The target is an ATP-binding region ATPase domain protein from Natranaerobiales.

Target sequence: MTARWKRIKGLMDELITNSFKAGATVLESKIMDEDDKHIVYVKDNGKGMSEEKLEQAKKLLDQPRRDELEEYYGELAGRTAKNSGLSIVGMMVDEFEIKSEKGQGTEIKLIIYKED

Starting nanobody, numbered sequentially like the target: QVQLQESGGGTVQPGGSLKLSCSAAPESIGLINTRGWFRQAPGQEREFVAGIILKRGSTYYADSVKGRFTISRDNAMNAVYLQMNSVKAEDTAVYYCAATRSKAISTLPSDFDYWGQGTQVTVSS

Here is the predicted structure of the unmutated complex.
Amino acid sequence: MTARWKRIKGLMDELITNSFKAGATVLESKIMDEDDKHIVYVKDNGKGMSEEKLEQAKKLLDQPRRDELEEYYGELAGRTAKNSGLSIVGMMVDEFEIKSEKGQGTEIKLIIYKED
Amino acid sequence: QVQLQESGGGTVQPGGSLKLSCSAAPESIGLINTRGWFRQAPGQEREFVAGIILKRGSTYYADSVKGRFTISRDNAMNAVYLQMNSVKAEDTAVYYCAATRSKAISTLPSDFDYWGQGTQVTVSS
Repeated sequence: MTARWKRIKGLMDELITNSFKAGATVLESKIMDEDDKHIVYVKDNGKGMSEEKLEQAKKLLDQPRRDELEEYYGELAGRTAKNSGLSIVGMMVDEFEIKSEKGQGTEIKLIIYKED
Repeated sequence: QVQLQESGGGTVQPGGSLKLSCSAAPESIGLINTRGWFRQAPGQEREFVAGIILKRGSTYYADSVKGRFTISRDNAMNAVYLQMNSVKAEDTAVYYCAATRSKAISTLPSDFDYWGQGTQVTVSS
């Protein structure tokens, strides 16, 4: 089994953990395996983020991709209590989209391109 | 400092086509991850039109232009293009090229760091 599925599992685990920490009672998720990329998507009905918290989340996610961490990501996912896991998520993905508003929940889309 | 320059604006008939260009020079600092096009009609806020993630060439569009506009790039010339087809009167606006170092996919002007001066597109008979 390639390390890519360990990465996908770890990303999903981290997003699910964040949704439950935000008080979510409903979580929708998709994993899509396309020809050139994987897409990991989570939408929850948790407490959401203020504009300030959302900007901090974007900064944490906005990391250079580090493929050398791929094999170990699954073991690291879920070990952190706060947003520190988002920087690890950011290092595992090429692109991200995040939408959140206080009281409205959070929606995250992660894109991981296959080998380039 | 990234400086962006638009060109290709002008007058076009409804149903016609126009191609906008955006050059970046010089690209002397940092990596630009995303280029995009925004537009602003008189009395309205600046709105997103199209974006392209430069690393992989991924594109994304506002619903109002899907199927009619195409964003593309030329890495050798450090240029991004907006092909506008089947234009409508509602497409009349000043079009701005924008860029960001962030790898976030965004349609918000506040998420883009660098802006061009704008080029006028007028759709009229």

All structures and effects on binding described here come from computational prediction rather than measurement.

The first variant, I105L in CDR3, had weaker predicted binding than the starting design. The binder's Ile105 had lain against Glu95, Phe96 and Glu97 on a target strand, forming a backbone hydrogen bond with Phe96. With leucine, the complex could not be modelled reliably. Isoleucine branches at its β-carbon and favors an extended backbone, which may suit this strand pairing.

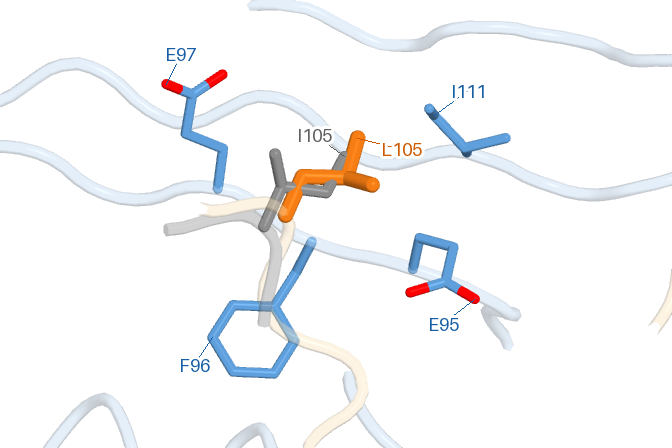
I105L near target Glu95, Phe96 and Glu97, with the old side chain gray, the new one orange and target residues blue. Here and below, any dashes link polar atoms that lie close in one sampled model; only those that persist from model to model count as bonds in the text.

S58A/S102N/I105P also decreased predicted affinity and left the binder's placement uncertain. Ser58 in CDR2 had hydrogen-bonded to target Tyr113, and Ser102 in CDR3 to target Asp62. Alanine has no hydroxyl, and proline lacks the backbone NH used in strand pairing, but no single change could be blamed.

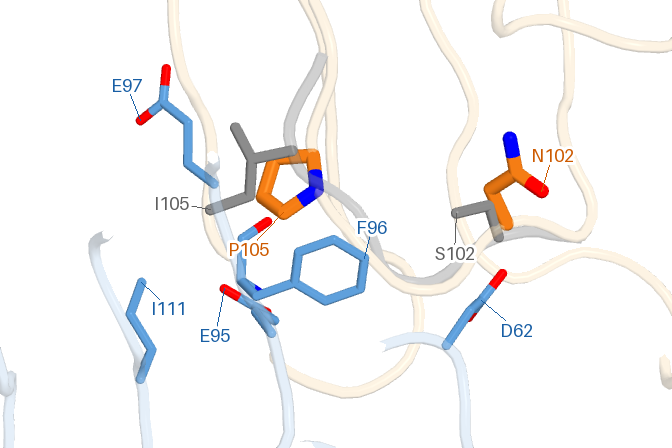
I105P and S102N laid onto the earlier design's pose, with target Asp62, Glu95, Phe96 and Glu97.

With R56M in CDR2, predicted binding was about the same, so the starting design remained the running best. Arginine had rested on target Tyr113 and formed a salt bridge with Asp116. Methionine gave up that bridge but kept the Tyr113 contact and reached target Asp36, while the binder's Ser58 lost its hydrogen bond. A long, flexible side chain seemed sufficient here, even without a charge.

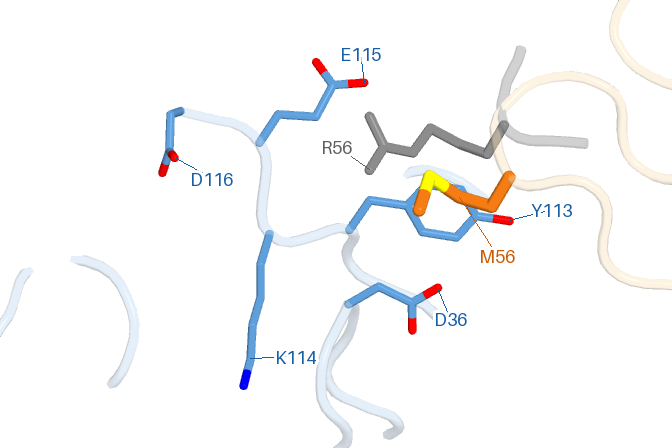
R56M among target Asp36, Tyr113 and Asp116.

N33H in CDR1 increased predicted affinity and became the running best. Asparagine had made no consistent contact, whereas histidine lay against target Glu95 and hydrogen-bonded to it. The binder's Lys103 also gained contact with Glu95 and a backbone hydrogen bond to target Phe96, although the bond from Ser58 to Tyr113 was lost. The larger ring probably brought a hydrogen-bond donor within reach of the acid.

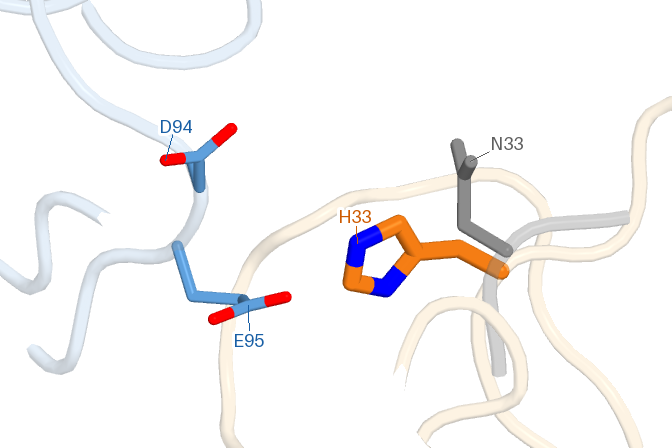
N33H beside target Asp94 and Glu95.

On this new background, R56T was predicted to destabilize the complex. Threonine still touched target Tyr113, as arginine had, but the neighboring binder residue Lys55 lost its salt bridge to target Asp94. A short, β-branched residue may have supported the CDR2 loop less well than arginine or methionine.

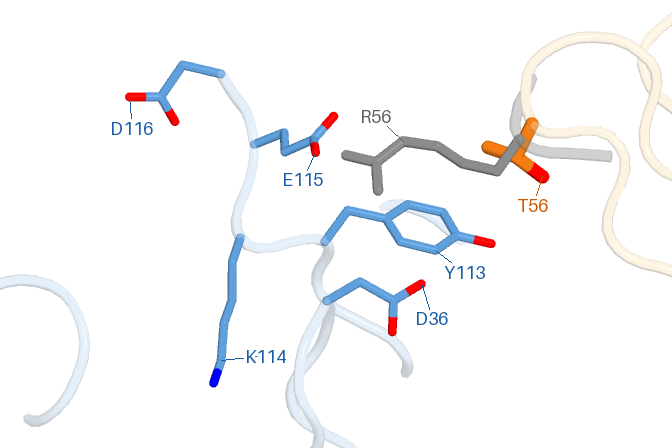
R56T near target Asp36 and Tyr113.

K55R left predicted affinity essentially unchanged and was not kept. Arginine preserved lysine's salt bridge to target Asp94, added another to Asp116 and leaned on Tyr113. It also sat near the positive charge of target Arg65, which may have offset the added contacts.

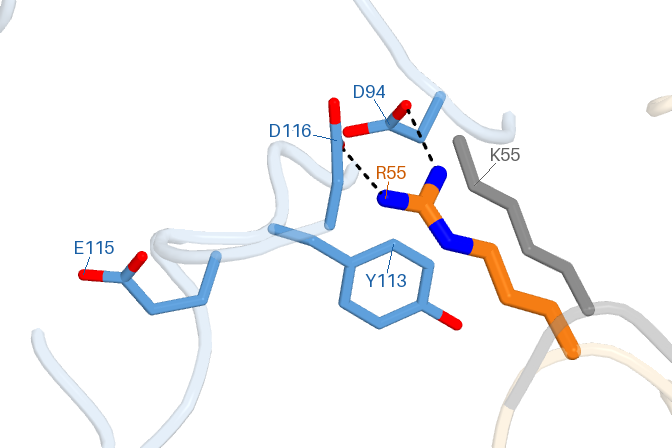
K55R with target Asp94, Tyr113 and Asp116.

Predicted binding was far weaker with I105R. In the running best, isoleucine lay against target Glu95 and Glu97 while bonding to the Phe96 backbone. Arginine might seem a natural partner for two glutamates, yet it gave no dependable arrangement of the complex. As with leucine, shape and backbone preference probably mattered more than charge.

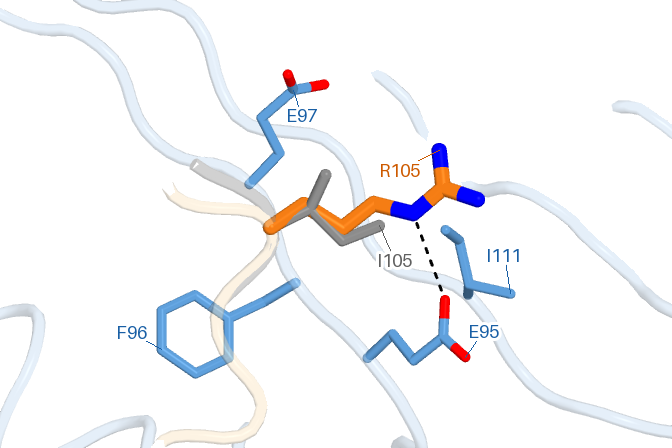
I105R beside target Glu95, Phe96 and Glu97.

I105L, now tried alongside His33, sharply decreased predicted affinity. Isoleucine's contacts with target Glu95, Phe96 and Glu97 again gave way to an uncertain binding mode. Since the two residues are isomers, hydrophobicity and size alone did not appear to satisfy this position.

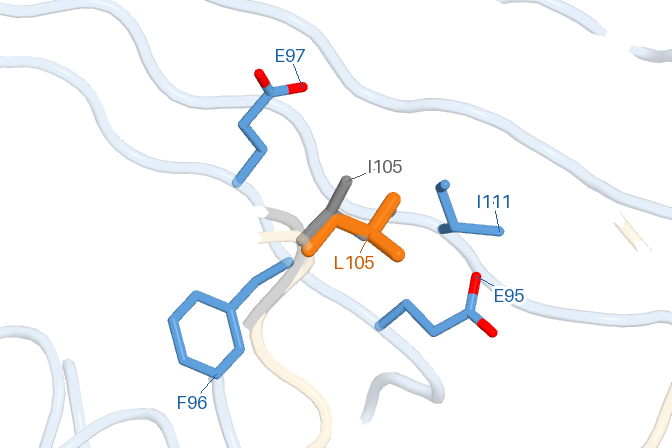
I105L against target Glu95, Phe96 and Glu97.

D111R in CDR3 was predicted to destabilize the complex severely. The binder's Asp111 had formed a salt bridge with Lys58 on a target helix, while lying close to the like-charged Glu55. The variant could not be placed with confidence. Reversing the charge could have relieved repulsion from Glu55, but it would also have set a positive group against Lys58, apparently the more important partner.

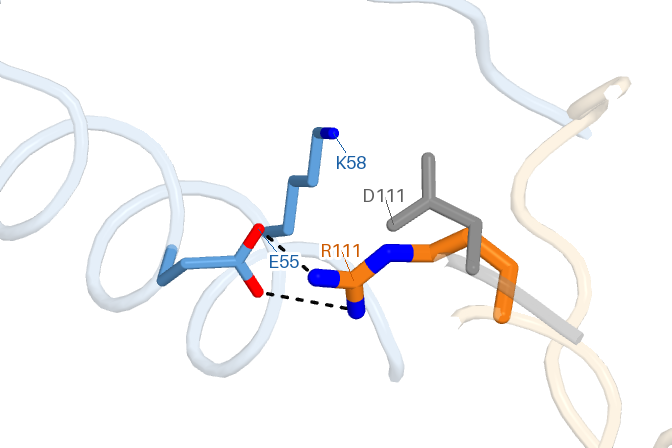
D111R facing target Glu55 and Lys58.

R56Y made predicted binding much weaker. Arginine had rested on target Tyr113, and with tyrosine in its place no reliable complex emerged. Aromatic rings can stack, but this bulky, rigid one may have been unable to settle where flexible chains had fitted.

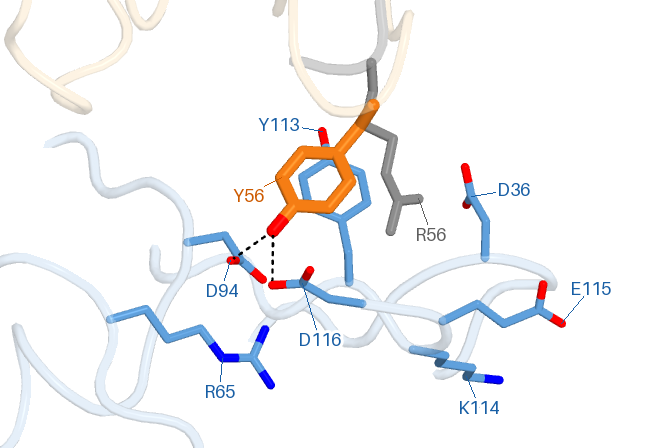
R56Y near target Asp36, Asp94 and Tyr113.

Predicted affinity fell steeply with K103L in CDR3. Lysine had hydrogen-bonded to the backbone of target Gln63, Gly90 and Val93 and lain along Val93 through Phe96, while its own backbone bonded to Asp62 and Phe96. Leucine left the binder without a well-defined position. It has neither lysine's reach nor its ammonium group, which is well suited to gathering several backbone carbonyls, so the change probably removed a central anchor.

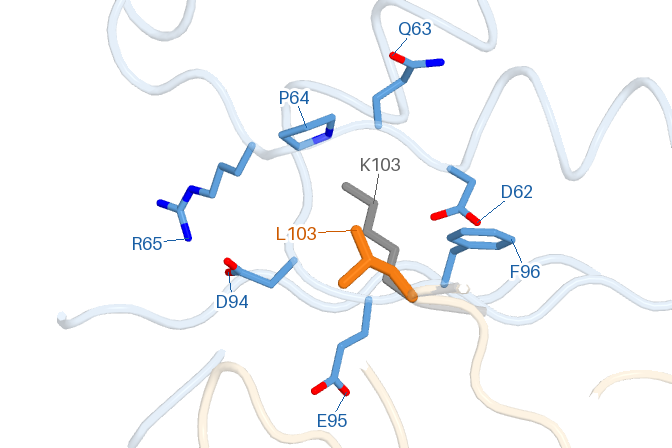
K103L among target Asp62, Gln63, Asp94, Glu95 and Phe96.

A104I produced a large increase in predicted affinity and became the running best. Alanine had touched only target Phe96. Isoleucine kept that contact and extended to target Lys58, against which the binder's Asp111 now packed as well. The larger hydrophobic side chain likely filled space between the aromatic ring and the lysine's hydrocarbon stem, and its β-branching may also have suited the strand pairing on either side.

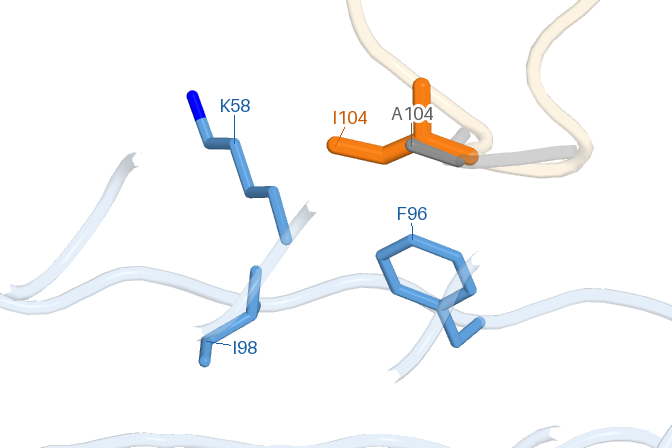
A104I with target Lys58, Phe96 and Ile98.

R56H/S102N/D111E gave far weaker predicted binding than this new running best, with no trustworthy model of the interface. Arg56 had been resting on target Tyr113 and pairing with Glu115, Ser102 bonding to target Asp62, and Asp111 pairing with target Lys58. Histidine introduced another ring at position 56 and glutamate lengthened the acid, but the effects of the three changes could not be separated.

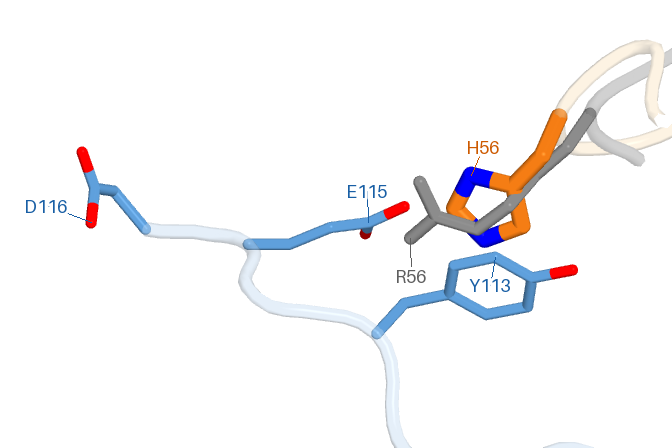
R56H beside target Tyr113, Glu115 and Asp116.

S102K made little difference to predicted binding and was not carried forward. Serine's hydrogen bond to target Asp62 was replaced by simple packing, with no salt bridge despite the opposite charges, and the binder's Ile105 lost contact with target Glu97. The serine's bond therefore appeared replaceable.

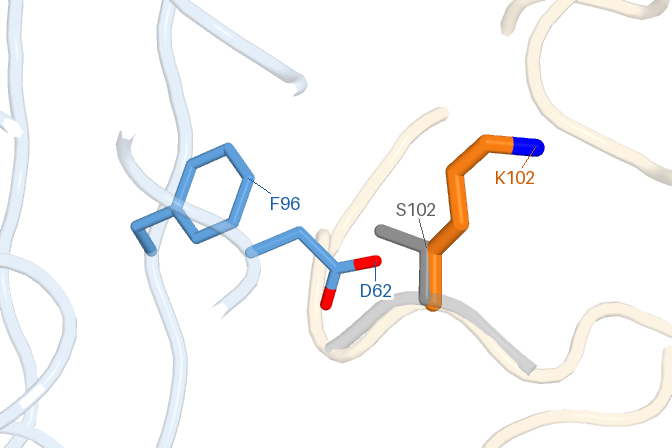
S102K near target Asp62 and Phe96.

I29V/I53A/G57A was predicted to stabilize the complex and became the running best. Positions 29 in CDR1 and 57 in CDR2 had no persistent target contact before or after, and alanine at 53 only grazed the target Glu95 that isoleucine had packed against. The binder's Ser58 regained its hydrogen bond to target Tyr113, while Lys55 came near target Arg65. These contacts did not clearly explain the gain. CDR2 may have settled into a better shape, but none of the changes was tested alone.

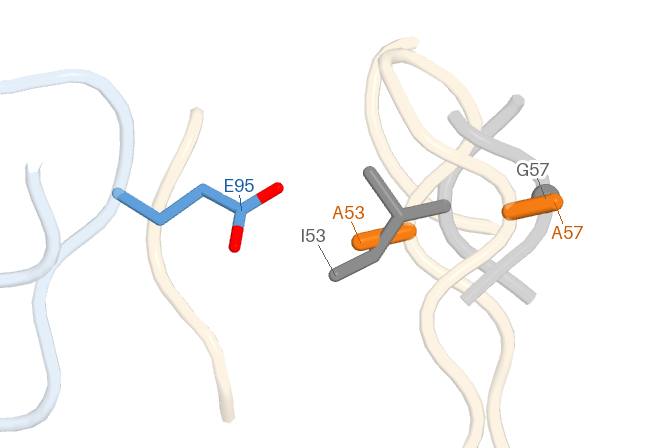
I53A and G57A with target Glu95.

With R56V, predicted affinity decreased greatly. Arginine had rested on target Tyr113 and hydrogen-bonded to the backbone of Lys114, and valine kept only the Tyr113 contact. Methionine had been tolerated earlier without that bond, so valine's short, branched shape, shared with threonine, was the likelier problem.

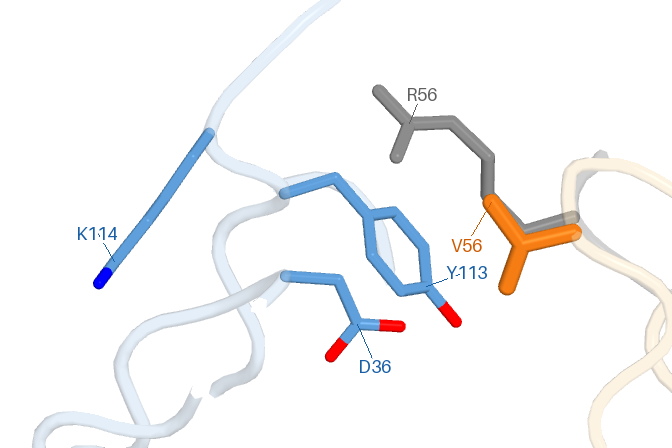
R56V near target Asp36, Tyr113 and Lys114.

The best design overall combined I29V/N33H/I53A/G57A/A104I, with a confidently modelled interface and far stronger predicted binding than the start.

Final sequence: QVQLQESGGGTVQPGGSLKLSCSAAPESVGLIHTRGWFRQAPGQEREFVAGIALKRASTYYADSVKGRFTISRDNAMNAVYLQMNSVKAEDTAVYYCAATRSKIISTLPSDFDYWGQGTQVTVSS

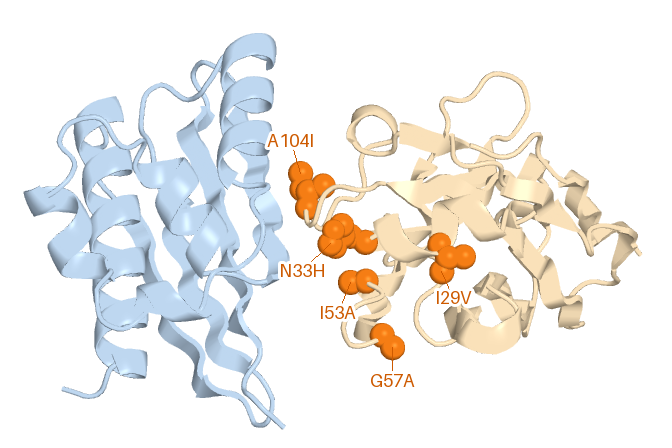
The whole final complex, with the target pale blue, the binder pale orange and side chains that differ from the start as orange spheres.

For this target, the predictions favor a CDR3 that pairs with the strand around Phe96. On the binder, that means lysine at 103 to reach the target backbone at Gln63, Gly90 and Val93, a hydrophobic residue such as isoleucine at 104 against Phe96 and Lys58, and isoleucine at 105 across Glu95 and Glu97. Aspartate at binder position 111 complements target Lys58. In CDR2, they favor lysine or arginine at 55 for target Asp94 and a long, flexible residue at 56 against Tyr113, to which the binder's Ser58 can also bond. Histidine at 33 was favored over asparagine, although its Glu95 contact did not feature in the final interface, and position 102 accepted serine or lysine.

The predictions argue against short, branched or bulky aromatic residues at binder position 56, leucine at 103, leucine or arginine at 105, and a positive charge at 111. Although the site is rich in acids, adding positive side chains never improved predicted binding, and the largest gain came from extending hydrophobic packing beside target Phe96.